Scientist: The target is the large ribosomal subunit protein mL53 from Monodopsidaceae, possibly just one domain of it, and the binder is an antibody Fv.

Target sequence: MGVRPLLRVSKAQATHLFRFITHVEISLNPWSEFRLASTREFWRAISVPRLRKANPKCVINVETHNKKVAPMVAVKYLDGSSQTFEPEKLDVVEIMSDIHQHAHVINAKYEDEGKELEA

Starting design: VH: EVQLQESGPSLVKPSQTLSLTCSVTGVSVTDGELNWIRKFPGNKFEYMGYIDLLGEIRYNPSLKSRISFTRDTSKNQFYLKLNSVTTEDTATYYCAINTLEIWGAGTTVTVSS VL: DVVMTQSPVSLPVSLGDQASISCRSSQSLKTGFFKDKLHWFLQKPGQSPKLLIYKASDRDSGVPDRFSGSGSGTDFTFKISRVEAEDLGVYFCFQSLQHPYTFGGGTKLEIK

The predicted pose of the binder on its target:
Amino acid sequence: MGVRPLLRVSKAQATHLFRFITHVEISLNPWSEFRLASTREFWRAISVPRLRKANPKCVINVETHNKKVAPMVAVKYLDGSSQTFEPEKLDVVEIMSDIHQHAHVINAKYEDEGKELEA
Amino acid sequence: EVQLQESGPSLVKPSQTLSLTCSVTGVSVTDGELNWIRKFPGNKFEYMGYIDLLGEIRYNPSLKSRISFTRDTSKNQFYLKLNSVTTEDTATYYCAINTLEIWGAGTTVTVSS
Amino acid sequence: DVVMTQSPVSLPVSLGDQASISCRSSQSLKTGFFKDKLHWFLQKPGQSPKLLIYKASDRDSGVPDRFSGSGSGTDFTFKISRVEAEDLGVYFCFQSLQHPYTFGGGTKLEIK
């Protein structure tokens, strides 16, 4: 029985693609009945020093609250586009794969136009 | 159902270390974002810092050479230590959870020689 | 640090009056996705602070609708449409966008 793979990227490629993200917003109630595993895992994944060093300008906002609402993850990209995720319904691998796919499209446009990322 | 209560000395001499305890009921100290805040005479608040859900600590830069946070999961307590206190550290100290939605009752600490 | 400037420092009122409190931040409190990270607290004598308004305009659970917040960016306003005795105390604005988080200097709402 096979599993259909999500987008695969190397660690170096994932680090480069993260440079196309301008904002990350995470909202969760840490004591809620909602499933929080993917939200916490996503938060850890984007907080590692490697990604912080690769994109120090990225604004990461995390809101913890006591309201009875499902967790949310939102990402805004260098081209002004954005994505919103429902982490209760997705695992972290699915969220990261979607982010990498979106950033990969933007990277391809930069390469096609001979455009460089600024430091 | 979530409650916080601060405890510790009410009087501390200059140059000593102030140690305060925040006792938490209704939730685990590892399941929330925990904050220390103090209120000076004259109604001025100072945010002292937090420990987040990942265990990462962020101190107010004005205090970072003197301040430390720790926690004890088995006792469900969150701790503040403030070294080398002066009379300017006289304040009511509060712990609070998340985006300051729930506060403890506060404990007043006087620093006097 | 983001400086939070509150005015007035003291606001004497009669019961039933409308009250208005201003808070100005030295930097924008916008987040890009969410509402501004500006919150309002009330501290009554002998009590701990209580959250009334979060993210500029959202009332916390159980807060009466006579309390409201408005504004964006750097200029924020807190209003009480009809002051009641239980509303007396010191009101503070607070920003949670940029560390270290900072409070306004407070506005004491008191009876004339």

How does this design sit on the target?

Colleague: The complexes are models, and every binding outcome is predicted from them rather than measured. Numbering runs sequentially along each chain. Binder residues carry VH or VL, and the rest belong to the target.

VH covers the target's loops at Pro30 and Trp31 and from Thr64 to Asn66, while its CDR-H2 rests against a helix at Trp43 and Arg44. In CDR-L1, VL Phe33 and VL Phe34 lie across the target's strands. VL Lys55 forms a salt bridge with Glu63, and VL Tyr54 leans on Lys67.

Scientist: Do VH E33Q, VH D52S and VL F33L together impair binding?

Colleague: Yes, predicted binding is impaired. In the starting design, VH Glu33 hydrogen-bonds to Thr64, VH Asp52 touches Trp43, and VL Phe33 spreads over Ala74, Val75, Lys76 and Ser82. Leucine may cover that patch less well than a flat ring, but the variant has no reliable pose, and the three changes cannot be separated.

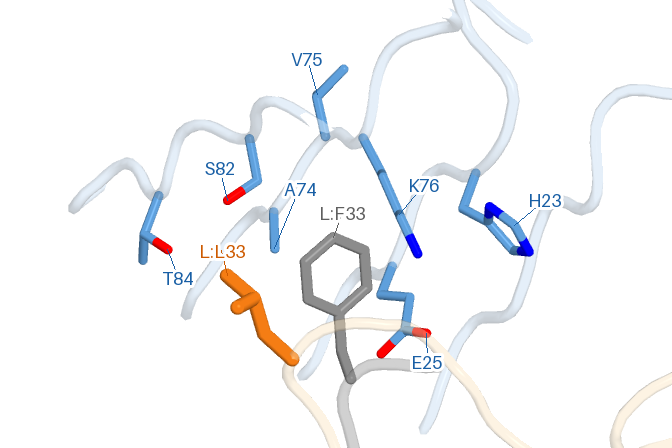
VL F33L near the target's Ala74, Val75, Lys76 and Ser82, with the old side chain gray, the new one orange and target residues blue. In every panel, a dashed line is a polar contact in that particular model; the discussion ignores those that don't recur across predictions.

Scientist: Does VH I97D strengthen or weaken the complex?

Colleague: It weakens it in the prediction. VH Ile97, in CDR-H3, sits against Trp31, and with aspartate the model finds no dependable placement. Burying a charge beside an indole ring probably costs hydration and gives up a hydrophobic contact. The starting design stays.

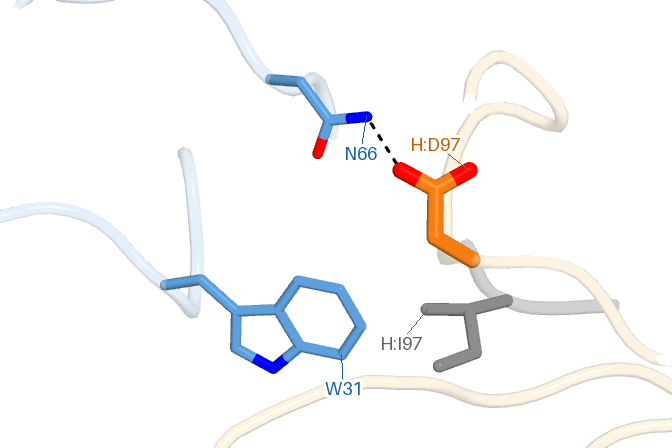
VH I97D with the target's Trp31 and Asn66.

Scientist: Can a variant with VH N98I, VH E101Y and VL T31N out-bind the starting design?

Colleague: No, it is predicted to fall short. In CDR-H3, VH Asn98 hydrogen-bonds to Asn66, and VH Glu101 to that residue's backbone. VL Thr31 only grazes His23, Glu25 and Asn61. Isoleucine has no side-chain hydrogen bonding, and tyrosine is bulky and uncharged, so the fit to that polar loop may suffer. The pose is too uncertain to say which change matters.

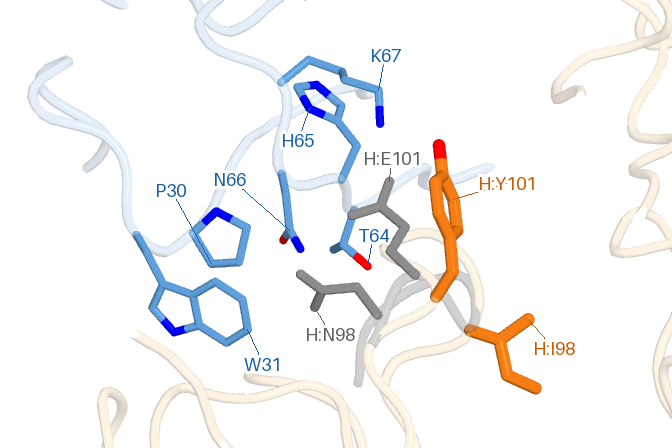
VH N98I and VH E101Y, laid onto the earlier design's pose, with the target's Pro30, Trp31 and Thr64 to Lys67.

Scientist: Does the VH L54Y variant hold onto the target as well as before?

Colleague: No, it is expected to hold less well. VH Leu54 fits against Trp43 and Arg44 on the helix. Tyrosine can pair well with such residues, but here no trustworthy pose emerges. Perhaps the longer, rigid side chain does not fit the space.

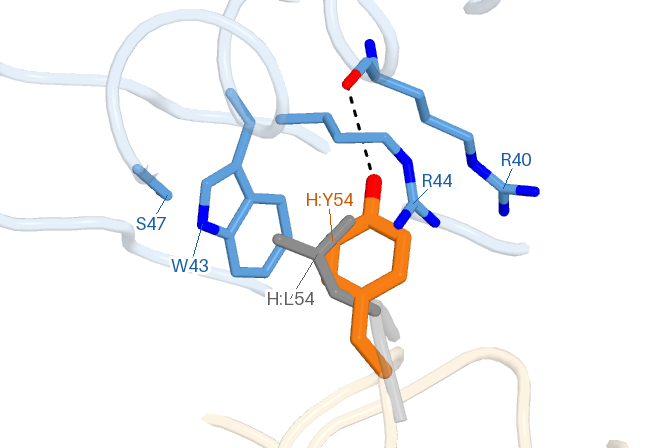
VH L54Y beside the target's Arg40, Trp43, Arg44 and Ser47.

Scientist: After VL K37L, does binding go down?

Colleague: No, predicted binding goes up instead. VL Lys37, in CDR-L1, only brushes Glu63, and leucine makes no lasting target contact. The gains appear elsewhere: the backbones of VL Gly32 and VL Phe33 hydrogen-bond to Glu25, and VH Leu53 reaches Thr64. The effect looks indirect, possibly through how the loop settles. This becomes the best design so far.

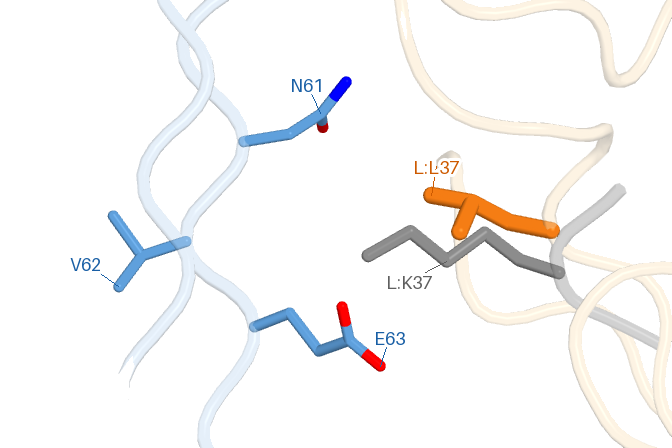
VL K37L with the target's Asn61, Val62 and Glu63.

Scientist: Building on that, do VH D31S, VH L54E and VL F34L impair binding?

Colleague: Yes, the prediction is far worse. Before the changes, VH Asp31 touches Trp31 and bonds to it through the backbone, VH Leu54 meets the helix, and VL Phe34 covers Glu25, Ile26, Ser27 and Met72. Afterwards there is no credible pose. A charge next to Trp43 could be costly despite the nearby Arg44, but three separate patches change at once.

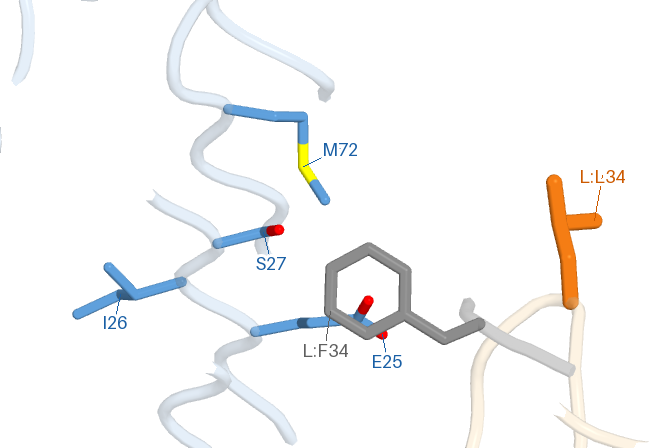
VL F34L with the target's Glu25, Ile26, Ser27 and Met72.

Scientist: Does VH D52P make the complex stronger or weaker?

Colleague: Weaker, according to the model. VH Asp52 rests on Trp43, and the proline variant cannot be placed with confidence. Proline restricts the backbone and removes a carboxylate that may support CDR-H2. The earlier variant with serine here also lost, which fits a role for aspartate, though it had other changes.

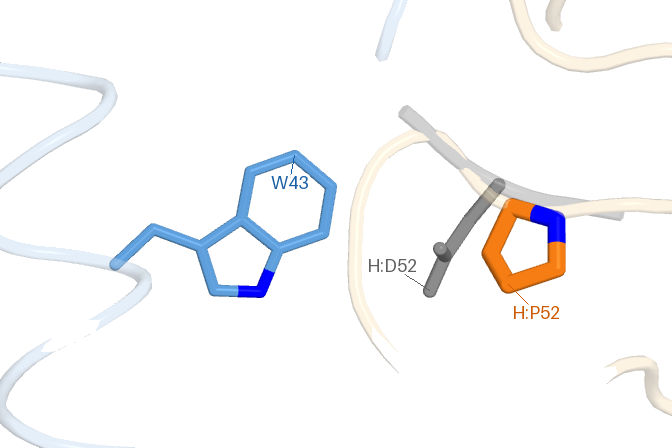
VH D52P next to the target's Trp43.

Scientist: Can VL G32A out-bind the best design so far?

Colleague: Yes, it is predicted to. VL Gly32 offers only backbone hydrogen bonds, to Glu25 and Lys76. Alanine keeps the one to Glu25 and adds packing against His23. The methyl group presumably fills a small gap and may steady the loop, outweighing the lost bond to Lys76 and another between VH Asn98 and Thr64. The change is carried forward.

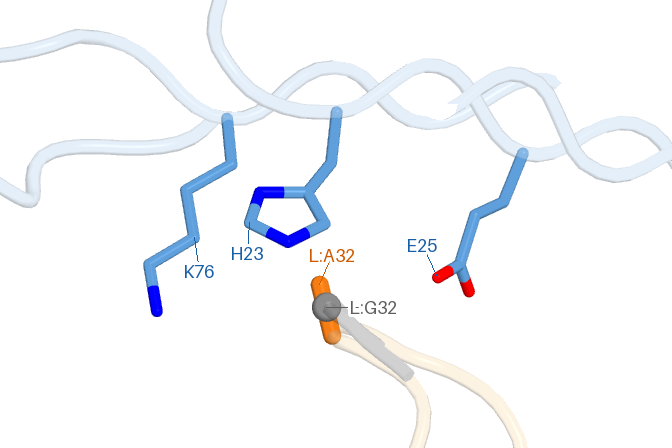
VL G32A with the target's His23, Glu25 and Lys76.

Scientist: With VH L53P, VH N98Q and VL F34G, does the binder hold on as well as before?

Colleague: Yes, about as well in the prediction. Proline at VH 53 keeps Trp43 but gives up Leu28 and Pro30. Glutamine at VH 98 keeps the packing and trades a hydrogen bond to the His65 backbone for one to Thr64. Glycine at VL 34 lets go of Glu25, Ile26 and Ser27.

Elsewhere, VH Glu56 gains a salt bridge to Arg52, VL Phe33 reaches His23, and VL Ala32 switches its bond from Glu25 to Lys76, while VH Thr99 loses its bonds to Thr64. Gains and losses seem to cancel, so these changes are not kept.

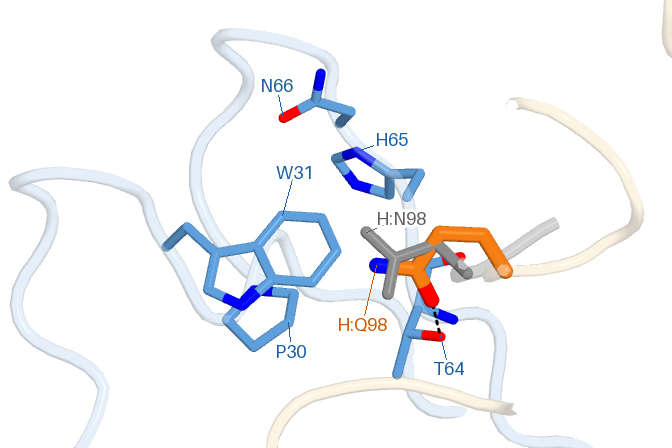
VH N98Q among the target's Pro30, Trp31, Thr64, His65 and Asn66.

Scientist: Does binding drop after VH T99Q, VL T31N and VL A32G?

Colleague: Yes, predicted binding drops. VH Thr99 bonds to the Thr64 backbone through both its side chain and its main chain, whereas the longer glutamine bonds to the Val62 backbone instead. Asparagine at VL 31 gains a hydrogen bond to Glu25, but the backbones of VL Phe33 and VL Phe34 lose theirs. Returning to glycine removes the methyl against His23. That undoes a helpful change, so the other two need not be responsible.

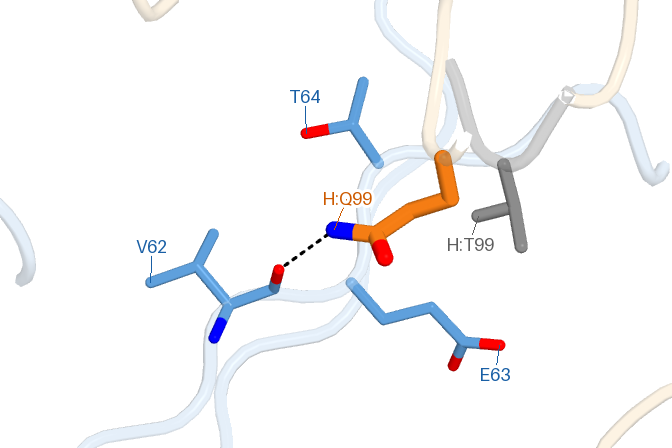
VH T99Q with the target's Val62, Glu63 and Thr64.

Scientist: Does VL T31H alone impair binding?

Colleague: Yes, predicted binding is severely impaired. VL Thr31 makes only glancing contact with Glu25 and Asn61, yet histidine leaves the model without a reliable pose. Those contacts do not explain such a large loss. Threonine may help shape CDR-L1, and both variants with asparagine here also fared worse, though alongside other changes.

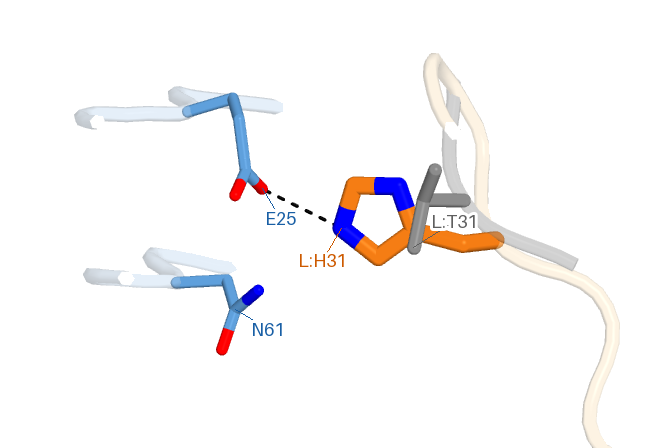
VL T31H near the target's Glu25 and Asn61.

Scientist: Do VH E33Q, VH I97F and VL F34G strengthen or weaken the complex?

Colleague: They strengthen the modelled complex. Glutamine at VH 33 only skims Thr64, as glutamate did. Phenylalanine at VH 97 keeps the contact with Trp31, plausibly a good aromatic pairing where aspartate was unfavorable. Glycine at VL 34 gives up its target contacts, and CDR-L1 engages differently: VL Ala32 bonds to Lys76, VL Phe33 gains His23 and leaves Ser82, and VL Lys35 settles against Glu25. The loop's backbone bonds to Glu25 go. No single change can take the credit, and all three are kept.

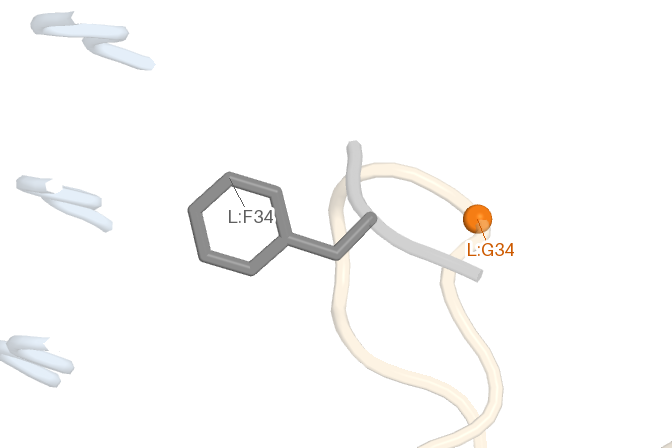
VL F34G, with the old binder laid onto the new pose and no target residue close enough to draw.

Scientist: Can adding VH L53P, VH E101D and VL L29V beat the best design so far?

Colleague: Yes, the prediction says it can. Proline at VH 53 drops Pro30 but stays on Trp43. The shorter aspartate at VH 101 leaves His65 while keeping the bond to the Asn66 backbone and the salt bridge glutamate had formed with Lys67. VL 29 has no consistent target contact before or after.

VH Asp31 now nestles against Pro30 and Trp31, bonding to the latter by its side chain instead of its backbone, while VH Thr99 loses its side-chain bond to Thr64. A closer fit around Trp31 may explain the gain, and the three changes go forward together.

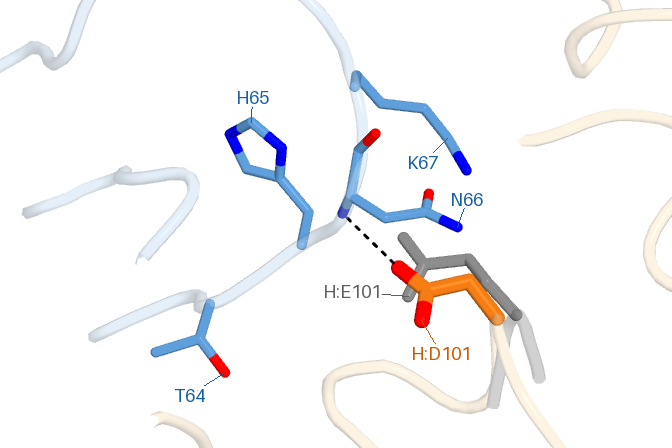
VH E101D with the target's Thr64, His65, Asn66 and Lys67.

Scientist: Does the VL Q98S variant still hold on as well?

Colleague: Yes, its predicted hold is about the same. Neither glutamine nor serine at this CDR-L3 position stays in contact with the target. A salt bridge between VH Glu56 and Arg52 appears without evident benefit, and glutamine is retained.

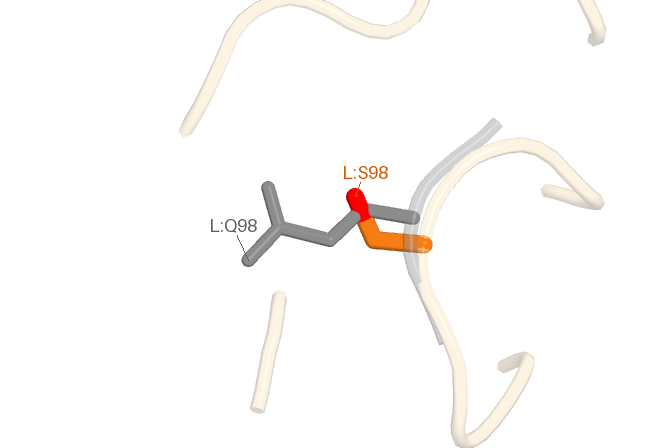
VL Q98S, with no target residue close enough to draw.

Scientist: Which design is best overall?

Colleague: The one with VH E33Q, L53P, I97F and E101D, plus VL L29V, G32A, F34G and K37L. It has a confidently modelled interface and is predicted to bind far better than the start.

Final design: VH: EVQLQESGPSLVKPSQTLSLTCSVTGVSVTDGQLNWIRKFPGNKFEYMGYIDPLGEIRYNPSLKSRISFTRDTSKNQFYLKLNSVTTEDTATYYCAFNTLDIWGAGTTVTVSS VL: DVVMTQSPVSLPVSLGDQASISCRSSQSVKTAFGKDLLHWFLQKPGQSPKLLIYKASDRDSGVPDRFSGSGSGTDFTFKISRVEAEDLGVYFCFQSLQHPYTFGGGTKLEIK

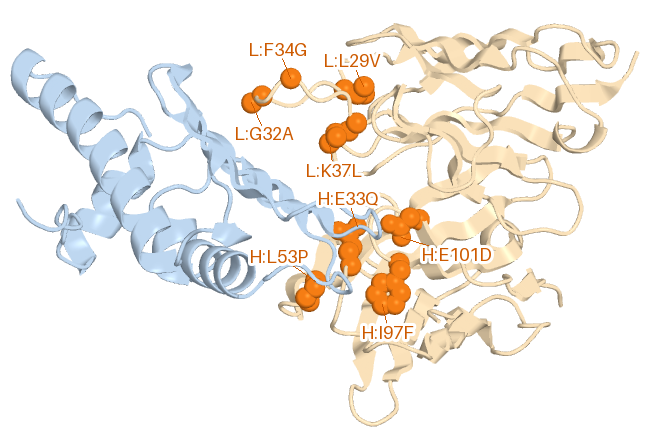
The whole final complex, with the target pale blue, the binder pale orange and side chains that differ from the start as orange spheres.

Scientist: So what does this target want from a binder?

Colleague: The predictions favor hydrophobic company for Trp31, from VH Phe97, Val2, Val27 and Ile102, with VH Asp31 supplying a hydrogen bond. At the Trp43 helix, they favor keeping VH Asp52 and Leu54, with proline accepted between them. The stretch from Glu63 to Lys67 suits polar and charged partners: VH Asn98 and Thr99 at Thr64, VL Lys55 at Glu63, and acidic VH Asp101 and VL Asp60 at Lys67.

On the strands, they favor a small VL Ala32 against His23, an aromatic VL Phe33, and VL Lys35 opposite Glu25. The ring at VL 34 is dispensable, and leucine beats lysine at VL 37 without a steady contact. They argue against aspartate at VH 97, proline at VH 52, tyrosine at VH 54 and, most strongly, histidine at VL 31.